The target is a tail specific protease domain-containing protein from Mesobacillus boroniphilus, possibly a single domain of it, and the starting design is an 82-residue minibinder. Every structure and outcome here is an in silico prediction, based on how a model rates the interface, and none has been measured.

Target sequence: MAAVLRGYIGCKVIIGTECAGKAKKVNGRISFVGTDFVELVIHENNKVSQNHSKKKYRMIPFDTINWFEMDEGNNA

Starting design: SEEVLLRIAEVFRRDAREFIKEVYNLGKQLEPRIEVSGGVLDISLIIKRPISEKRVLEVLEAVVRRLRQKFDDLYRRFKAEQ

Folding the sequences together gives this model.
């Protein structure tokens, strides 16, 4: 899995996770691929109001990943 | 398991504040938030009043690089204990 995900560093993805029977979809841009996890970065696209910004990083262990796909978004 | 991520989150909550203070002198402008849900550990870094976003972002990446190294080490160790 690591080698495949490393080919997508910089790409937007959607990752399906499951833990304790709870399924979740998480999205973000792949920023780092570790030995046992992938890191996604998320840019909060709030309307800029008075220099508030938030960067969010998601650490997702490979053993919680059921599937992933490219998040192509709007091509327009 | 999610129990391993919860243990890592506890370490991160204690260490991240200290690390932000240690690595750079902008800790009052960065607030870390650590959450675990659905097999995912979320690290939010909130920039409250940036004077120069470019400089803050460079330090942010240094902080995140340190945290990802810690995550890799802790995940391996805590998983081996199970």
């Amino acid at each position: 899995m690591a080698a495949v995900l490393r080919g997508y560093i910089g790409c937007k993805v959607i990752i399906g996770t499951e833990c304790a029977g709870k399924a979740k979809k998480v999205n973000g841009r792949i920023s780092f691929v570790g030995t046992d996890f992938v890191e996604l970065v998320i840019h909060e696209n709030n309307k800029v109001s008075q220099n508030h910004s938030k960067k969010k990083y998601r650490m997702i262990p490979f053993d919680t990943i059921n599937w992933f796909e490219m998040d192509e978004g709007n091509n327009a | 398991s999610e129990e391993v991520l919860l243990r890592i989150a506890e370490v991160f909550r204690r260490d991240a504040r200290e690390f932000i203070k240690e690595v750079y002198n902008l800790g009052k402008q960065l607030e870390p938030r650590i959450e675990v849900s659905g097999g995912v550990l979320d690290i939010s870094l909130i920039i409250k009043r940036p004077i120069s976003e470019k400089r803050v972002l460079e330090v942010l990446e240094a902080v995140v690089r340190r945290l990802r190294q810690k995550f890799d080490d802790l995940y391996r160790r805590f998983k081996a204990e199970q």

The binder's second strand pairs with the target's backbone, with binder Leu41, Ile43, Leu45 and Ile47 hydrogen-bonded to target Met59, Tyr57, Lys55 and Ser53, respectively. Just before that strand, binder Gly38 and Gly39 make backbone hydrogen bonds to target Thr17 and Thr64. The binder's second helix lies alongside, covering target Phe32, Phe37, Met59 and Pro61 and forming salt bridges to target Glu39 and Asp63. Each candidate makes substitutions in the parent, the best binder so far, and is compared with it.

## Candidate 1

What does Glu2Leu/Leu57Glu/Asp72Ala do to the starting design?

The predicted effect is positive, and this becomes the parent. Binder Leu2 keeps the contact with target Cys19, while Glu57 brings a negative charge to the fringe of target Lys55. Ala72 still meets target Phe37 but no longer holds an acid near target Asp36. Either charge change could help, although binder Asp42 loses its salt bridge to target Lys56.

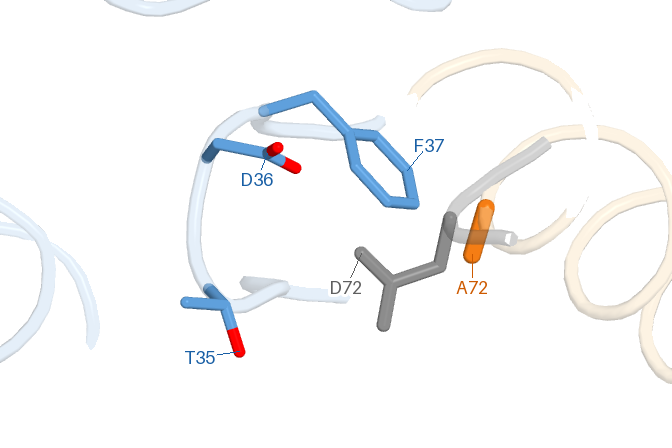
Asp72Ala near target Thr35, Asp36 and Phe37, with the old side chain gray, the new one orange and target residues blue. In every panel, a dashed line is a polar contact in that particular model; the text follows the consensus of the predictions, so the two can differ.

## Candidate 2

How does Ile43Asp fare in the pairing strand?

It is computed to be strongly unfavorable, and no reliable complex emerges. Binder Ile43 bonded to the backbone of target Tyr57 and rested against target Met59. Aspartate probably buries a charge among nonpolar groups, and it also favors strands less.

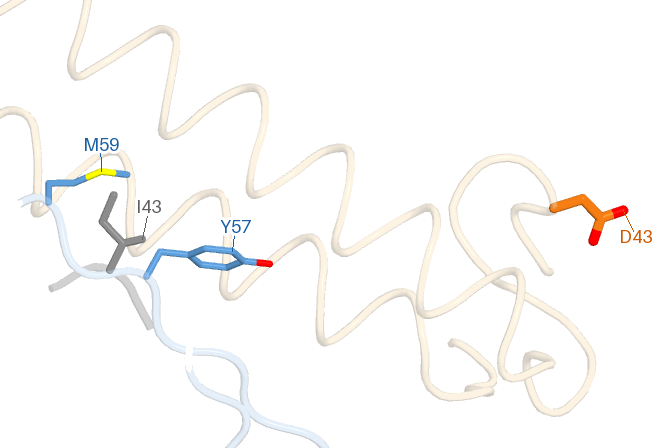
Ile43Asp overlaid on the parent's pose, with target Tyr57 and Met59.

## Candidate 3

What follows from Ser44Ala/Pro50Tyr/Glu57Tyr?

The predicted effect is sharply negative, leaving the binder's placement uncertain. The original residues only grazed the target: Ser44 along target residues 54 to 56, Pro50 at target Asn51 and Glu57 at target Lys55. Such light contacts do not explain the result, though losing a loop proline or a complementary charge might contribute.

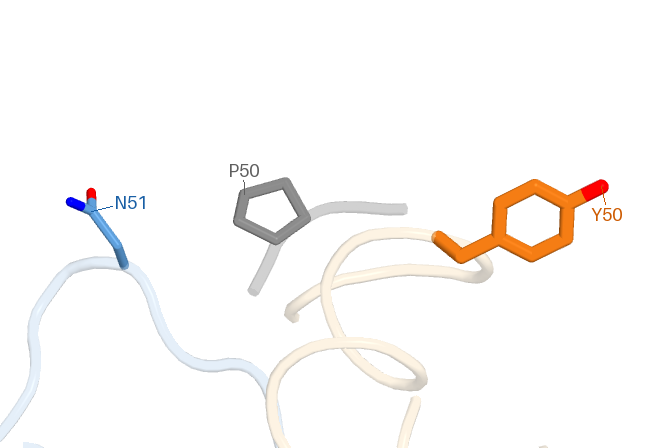
Pro50Tyr superimposed on the parent's pose, beside target Asn51.

## Candidate 4

Where does Leu2Glu/Phe19Val/Ala72Asp leave the design?

The predicted effect is neutral, so the parent stays. Binder positions 2 and 72 keep their contacts with target Cys19 and Phe37, and position 19 has no steady contact either way. Undoing two earlier substitutions at no apparent cost points to Glu57 as the source of the first gain, unless Phe19Val masks a loss.

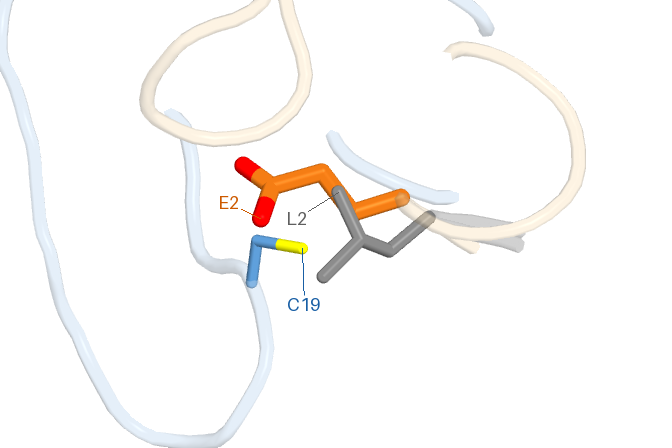
Leu2Glu next to target Cys19.

## Candidate 5

What happens with Asp42Met/Leu45Trp/Arg68Thr?

The combination is computed to be highly unfavorable, with no dependable binding mode. It removes the charges behind the salt bridges from binder Asp42 to target Arg58 and from binder Arg68 to target Glu39. It also puts a large ring where Leu45 met target Tyr57. Any of these could be responsible.

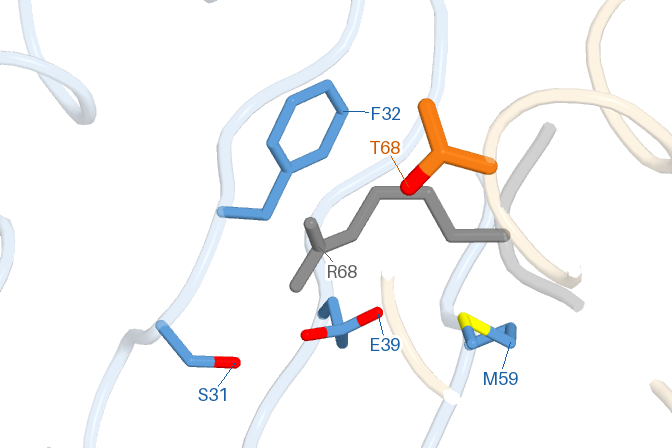
Arg68Thr laid onto the parent's pose, with target Ser31, Phe32, Glu39 and Met59.

## Candidate 6

How does the second helix respond to Arg68Tyr/Phe71Tyr/Arg76Lys?

The predicted effect is strongly negative, and the binder shifts. Binder Tyr68 gives up arginine's contact with target Phe32 and salt bridge to Glu39, instead occupying the Phe37 and Met59 surface that binder Phe71 covered. Tyr71 moves to target Pro61. Lys76 gains a salt bridge to target Asp36, apparently too little to offset the rearrangement.

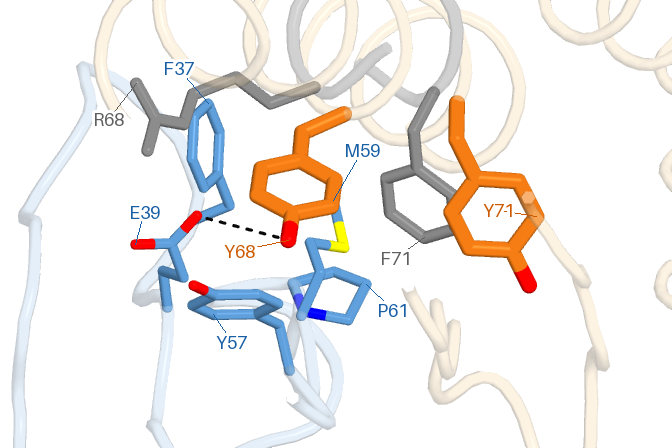
Arg68Tyr/Phe71Tyr with the old binder laid onto the new pose, near target Phe37, Glu39, Met59 and Pro61.

## Candidate 7

What does Phe71Trp alone do?

It is computed to make little difference and is not kept. Tryptophan covers target Phe37 and Met59 as phenylalanine did, suggesting room for either ring. Elsewhere, gains at target His52 and Lys56 accompany lost contacts with target Thr17, Cys19 and Lys24.

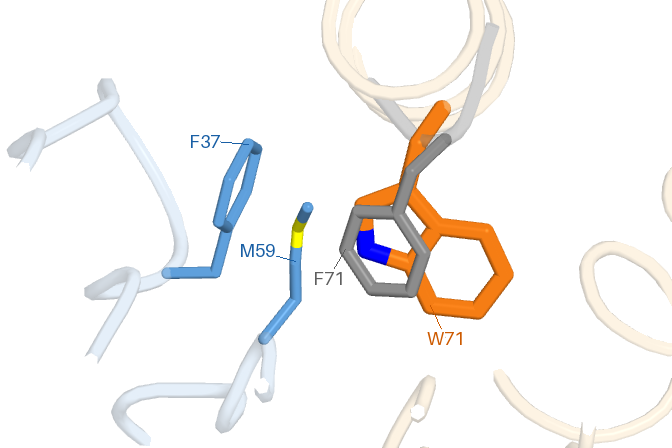
Phe71Trp against target Phe37 and Met59.

## Candidate 8

What is the effect of Gly38Asp in the loop?

The predicted effect is negligible, and the parent is unchanged. Binder Asp38 preserves the backbone hydrogen bond to target Thr17 and reaches target Lys24, but binder Ser37 loses its hydrogen bond to that lysine. One contact may simply replace the other.

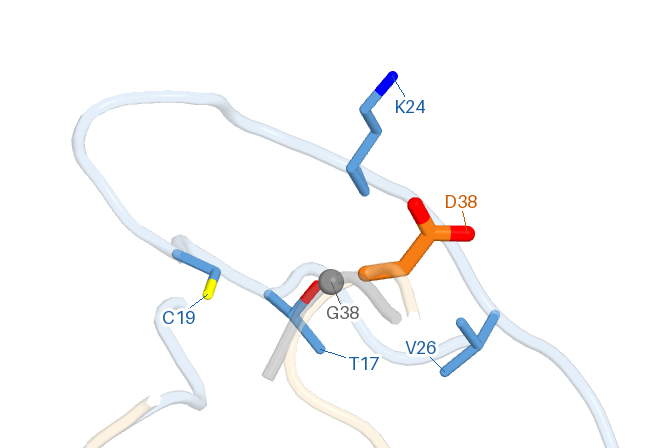
Gly38Asp among target Thr17, Cys19, Lys24 and Val26.

## Candidate 9

How does Gly39Phe/Glu57His/Arg68Lys compare with the parent?

It is computed to be very unfavorable, and the model cannot settle on a complex. A ring at binder position 39 could crowd the backbone bond to target Thr64. Histidine removes the acid near target Lys55, and lysine may not reproduce arginine's hold on target Phe32 and Glu39. Their shares cannot be separated.

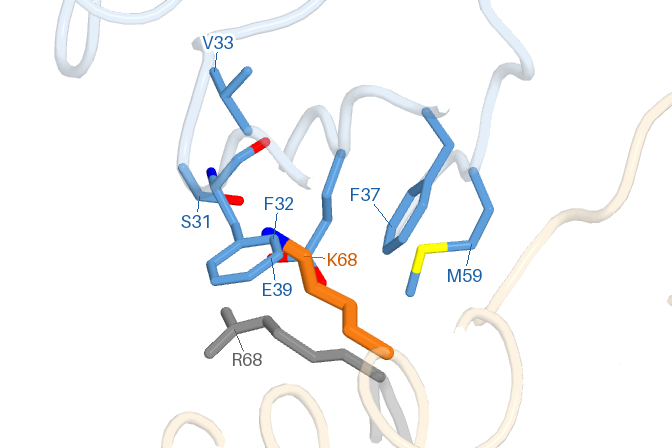
Arg68Lys overlaid on the parent's pose, with target residues including Phe32, Phe37 and Glu39.

## Candidate 10

What comes of Val40Phe?

The predicted effect is positive, making this the new parent. Binder Phe40 retains valine's contacts with target Val26, Arg58 and Ile60 and extends to Lys24, plausibly covering more nonpolar surface. Binder Asp42 also regains its salt bridge to target Lys56, while Leu41 loses its packing against target Met59.

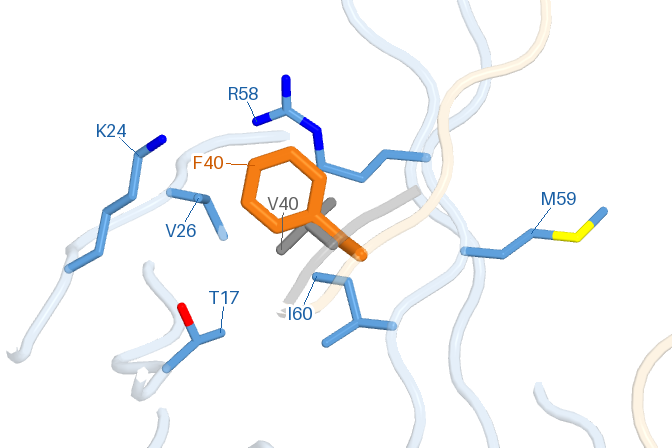
Val40Phe with target residues including Lys24, Val26, Arg58 and Ile60.

## Candidate 11

How does Ile43Val/Leu45Phe/Glu57Asp turn out?

This set is computed to be unfavorable and is dropped. Binder Val43 keeps its backbone bond to target Tyr57 but no longer reaches Met59. Phe45 lies against target Tyr57 and pairs with Lys55, whereas the parent's Leu45 paired with target Ser53. Asp57 forms a salt bridge to target Lys55, so the strand changes are the likelier cause.

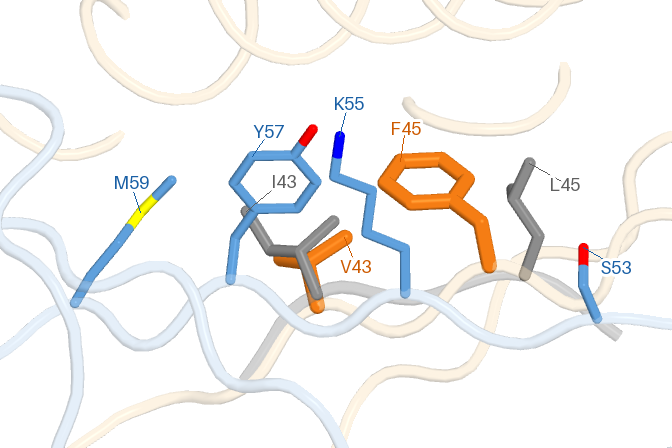
Leu45Phe/Ile43Val beside target Ser53, Lys55, Tyr57 and Met59.

## Candidate 12

What does Gly38Ser/Glu57Ala/Leu67Tyr bring?

Its predicted effect is negative, so the parent stands. Binder Ser38 gains a contact with target Cys19, but Ala57 loses target Lys55, and Tyr67 lacks even leucine's glancing contact with target Met59. The result fits a useful role for the acid at position 57 without isolating it.

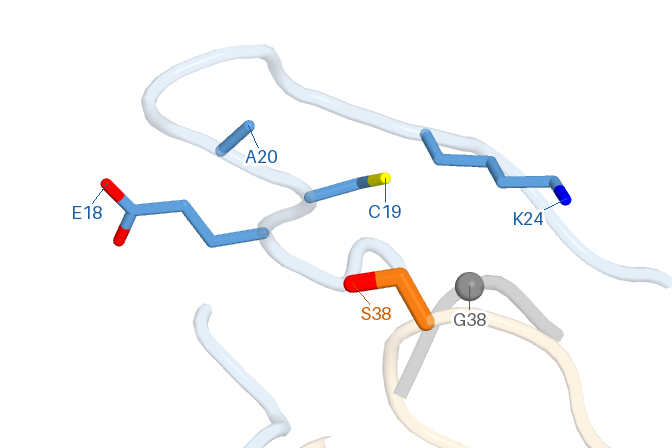
Gly38Ser near target Glu18, Cys19, Ala20 and Lys24.

## Candidate 13

What results from Lys28Glu/Phe40Val/Ala72Asp?

The trio is computed to be favorable and is carried forward as the parent. Binder Asp72 now hydrogen-bonds to the backbone of target Thr35 and Asp36, which may outweigh its closeness to the Asp36 charge. Val40 gives up target Lys24 but keeps Val26, Arg58 and Ile60. Glu28 has no steady target contact, though it could help indirectly by making the binder more negative opposite a lysine-rich stretch. Since aspartate 72 brought no evident gain in candidate 4 and phenylalanine 40 helped in candidate 10, the cause remains open.

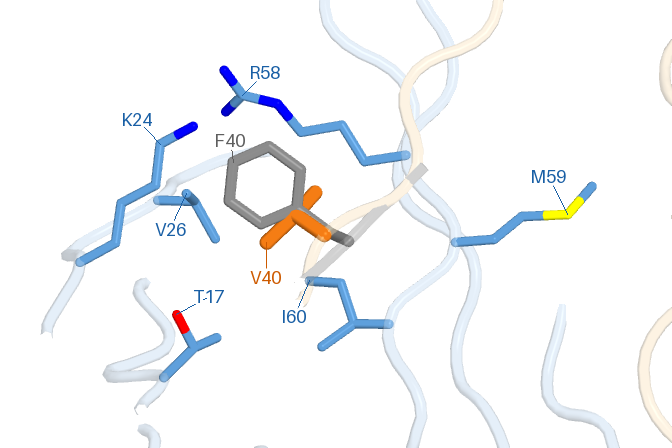
Phe40Val with target residues including Lys24, Val26, Arg58 and Ile60.

## Candidate 14

What does swapping isomers with Leu45Ile do?

The predicted effect is negative, and leucine stays. Binder Ile45 pairs with target Lys55 instead of Ser53, which passes to binder Ile47. Binder Arg33 loses target His52, and Ser44 loses target Lys56. Branching next to the backbone may favor a less productive alignment at this end of the strand.

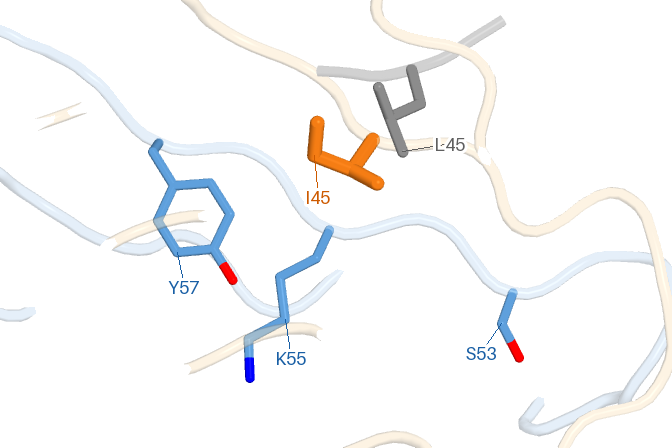
Leu45Ile alongside target Ser53, Lys55 and Tyr57.

## Candidate 15

How does the binder take Leu5Ile/Arg33Trp/Ser37Ile?

The change is computed to be severely unfavorable, yielding no trustworthy arrangement. Binder Arg33 and Ser37 hydrogen-bonded to target His52 and Lys24, and their bulky, hydrophobic replacements are ill suited to those roles. Leu5Ile also reshapes the contact with target Pro61, so no single substitution can be blamed.

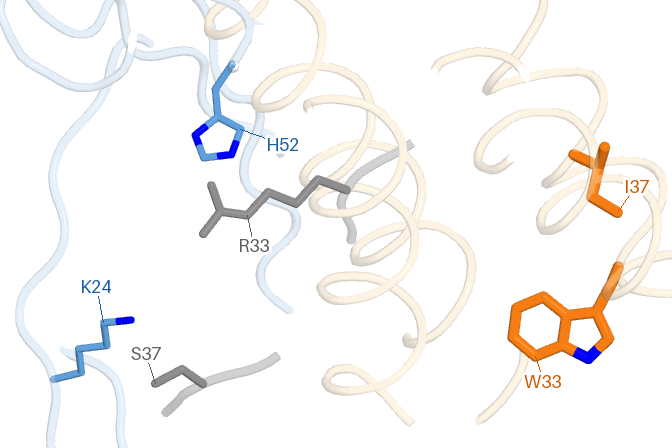
Arg33Trp/Ser37Ile superimposed on the parent's pose, with target Lys24 and His52.

## Candidate 16

What is the outcome of Leu41Phe?

It has a negative predicted effect and is set aside. Binder Phe41 keeps the backbone bond to target Met59 and adds side-chain packing there, but binder Leu5 loses target Pro61. The ring may nudge the first helix out of place, though the contacts alone do not clearly explain the loss.

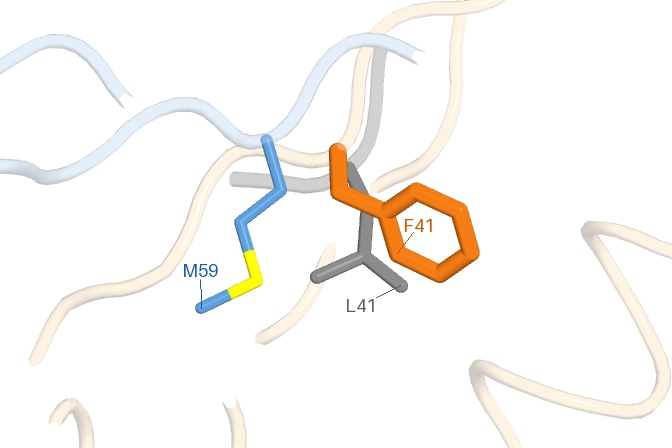
Leu41Phe beside target Met59.

## Candidate 17

What happens under Gly38Trp/Ile43Phe/Tyr75Ile?

The predicted effect is heavily negative, with the binder repositioned. Binder Trp38 lies against target Cys19 and Ala20 but loses the bond to Thr17, and neighboring Gly39 loses target Thr64. Phe43 no longer contacts target Met59. Ile75 still meets target Pro61 but lacks the hydroxyl that bonded to Asp63. Several anchors thus disappear together.

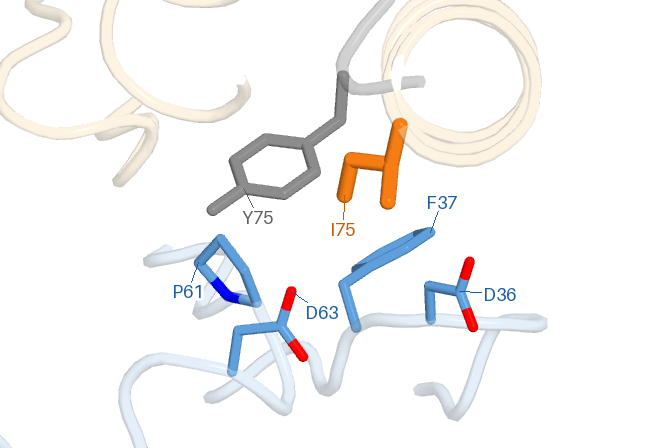
Tyr75Ile near target Asp36, Phe37, Pro61 and Asp63.

## Candidate 18

How does Gly39Leu/Ile43Thr/Leu60Ile perform?

It is computed to be deeply unfavorable, and no convincing complex forms. Leucine adds bulk where binder Gly39 bonded to target Thr64, threonine brings polarity toward target Met59, and isoleucine alters the helix's fit against target Lys55 and Tyr57. The result echoes earlier losses involving positions 39 and 43, but the effects are entangled.

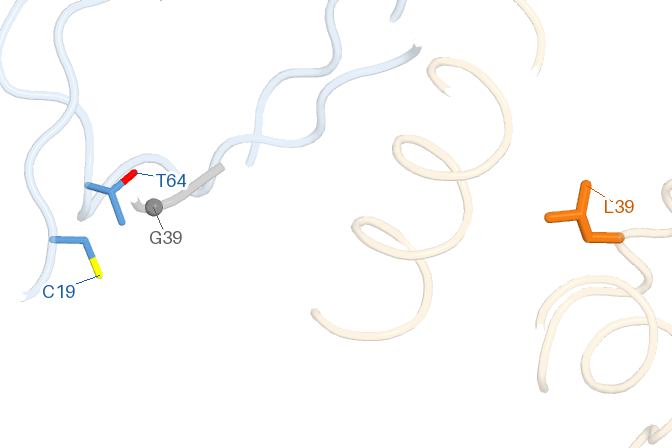
Gly39Leu laid onto the parent's pose, with target Cys19 and Thr64.

## Candidate 19

What does Asp42Leu/Ser44His/Phe71Trp do?

The predicted effect is strongly negative, and the parent is retained. None of the new side chains holds a steady target contact. Gone are binder Asp42's salt bridge to target Arg58, the packing of positions 42 and 44 against target Lys56, and Phe71's cover of target Phe37, Met59 and Pro61. Phe71Trp alone was neutral in an earlier parent, so suspicion falls on the strand substitutions.

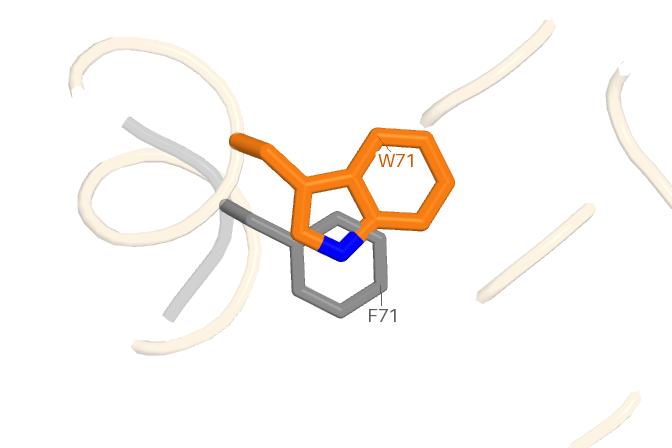
Phe71Trp with the old binder laid onto the new pose, where no target residue is close enough to be drawn.

## The resulting design and what the target wants

Candidate 13 is the best overall, with a confidently modelled interface and far better predicted binding than the start. Its net substitutions are Glu2Leu/Lys28Glu/Leu57Glu, and its Glu57 forms a salt bridge to target Lys55.

Final design: SLEVLLRIAEVFRRDAREFIKEVYNLGEQLEPRIEVSGGVLDISLIIKRPISEKRVEEVLEAVVRRLRQKFDDLYRRFKAEQ

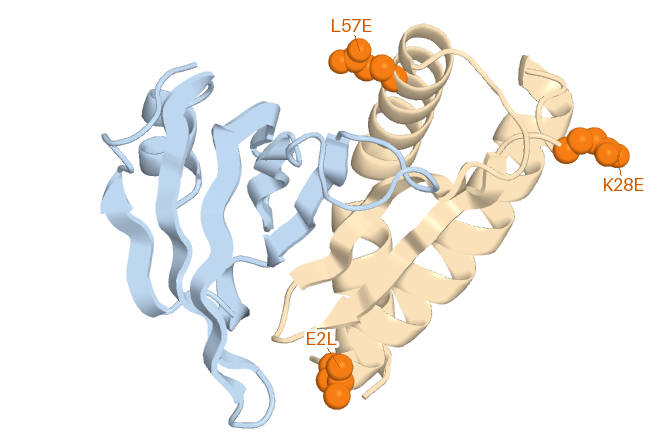
The whole final complex, with the target pale blue, the binder pale orange and side chains that differ from the start as orange spheres.

The predictions favor a binder strand paired along target residues 51 to 59, with leucine at 41 and 45 and isoleucine at 43 against target Met59. Binder position 40 suits a hydrophobe, valine or phenylalanine, over target Val26 and Ile60. On the helix, position 71 suits phenylalanine or tryptophan over target Phe37 and Met59, while Tyr75 combines a ring for target Pro61 with a hydroxyl for Asp63.

Around this core, the favored designs match the target's charges, although the evidence comes from combined substitutions. Binder acids at 42 and 57 face target Arg58 and Lys55, and binder Arg68 and Lys79 face target Glu39 and Asp63. These designs also keep glycine at 39 and hydrogen-bonding side chains at 33 and 37, while position 38 tolerates aspartate.

The predictions argue most directly against aspartate at binder position 43, phenylalanine at 41 and isoleucine at 45. Less directly, they disfavor adding bulk at 39 or trading the charged and polar contacts for hydrophobic ones.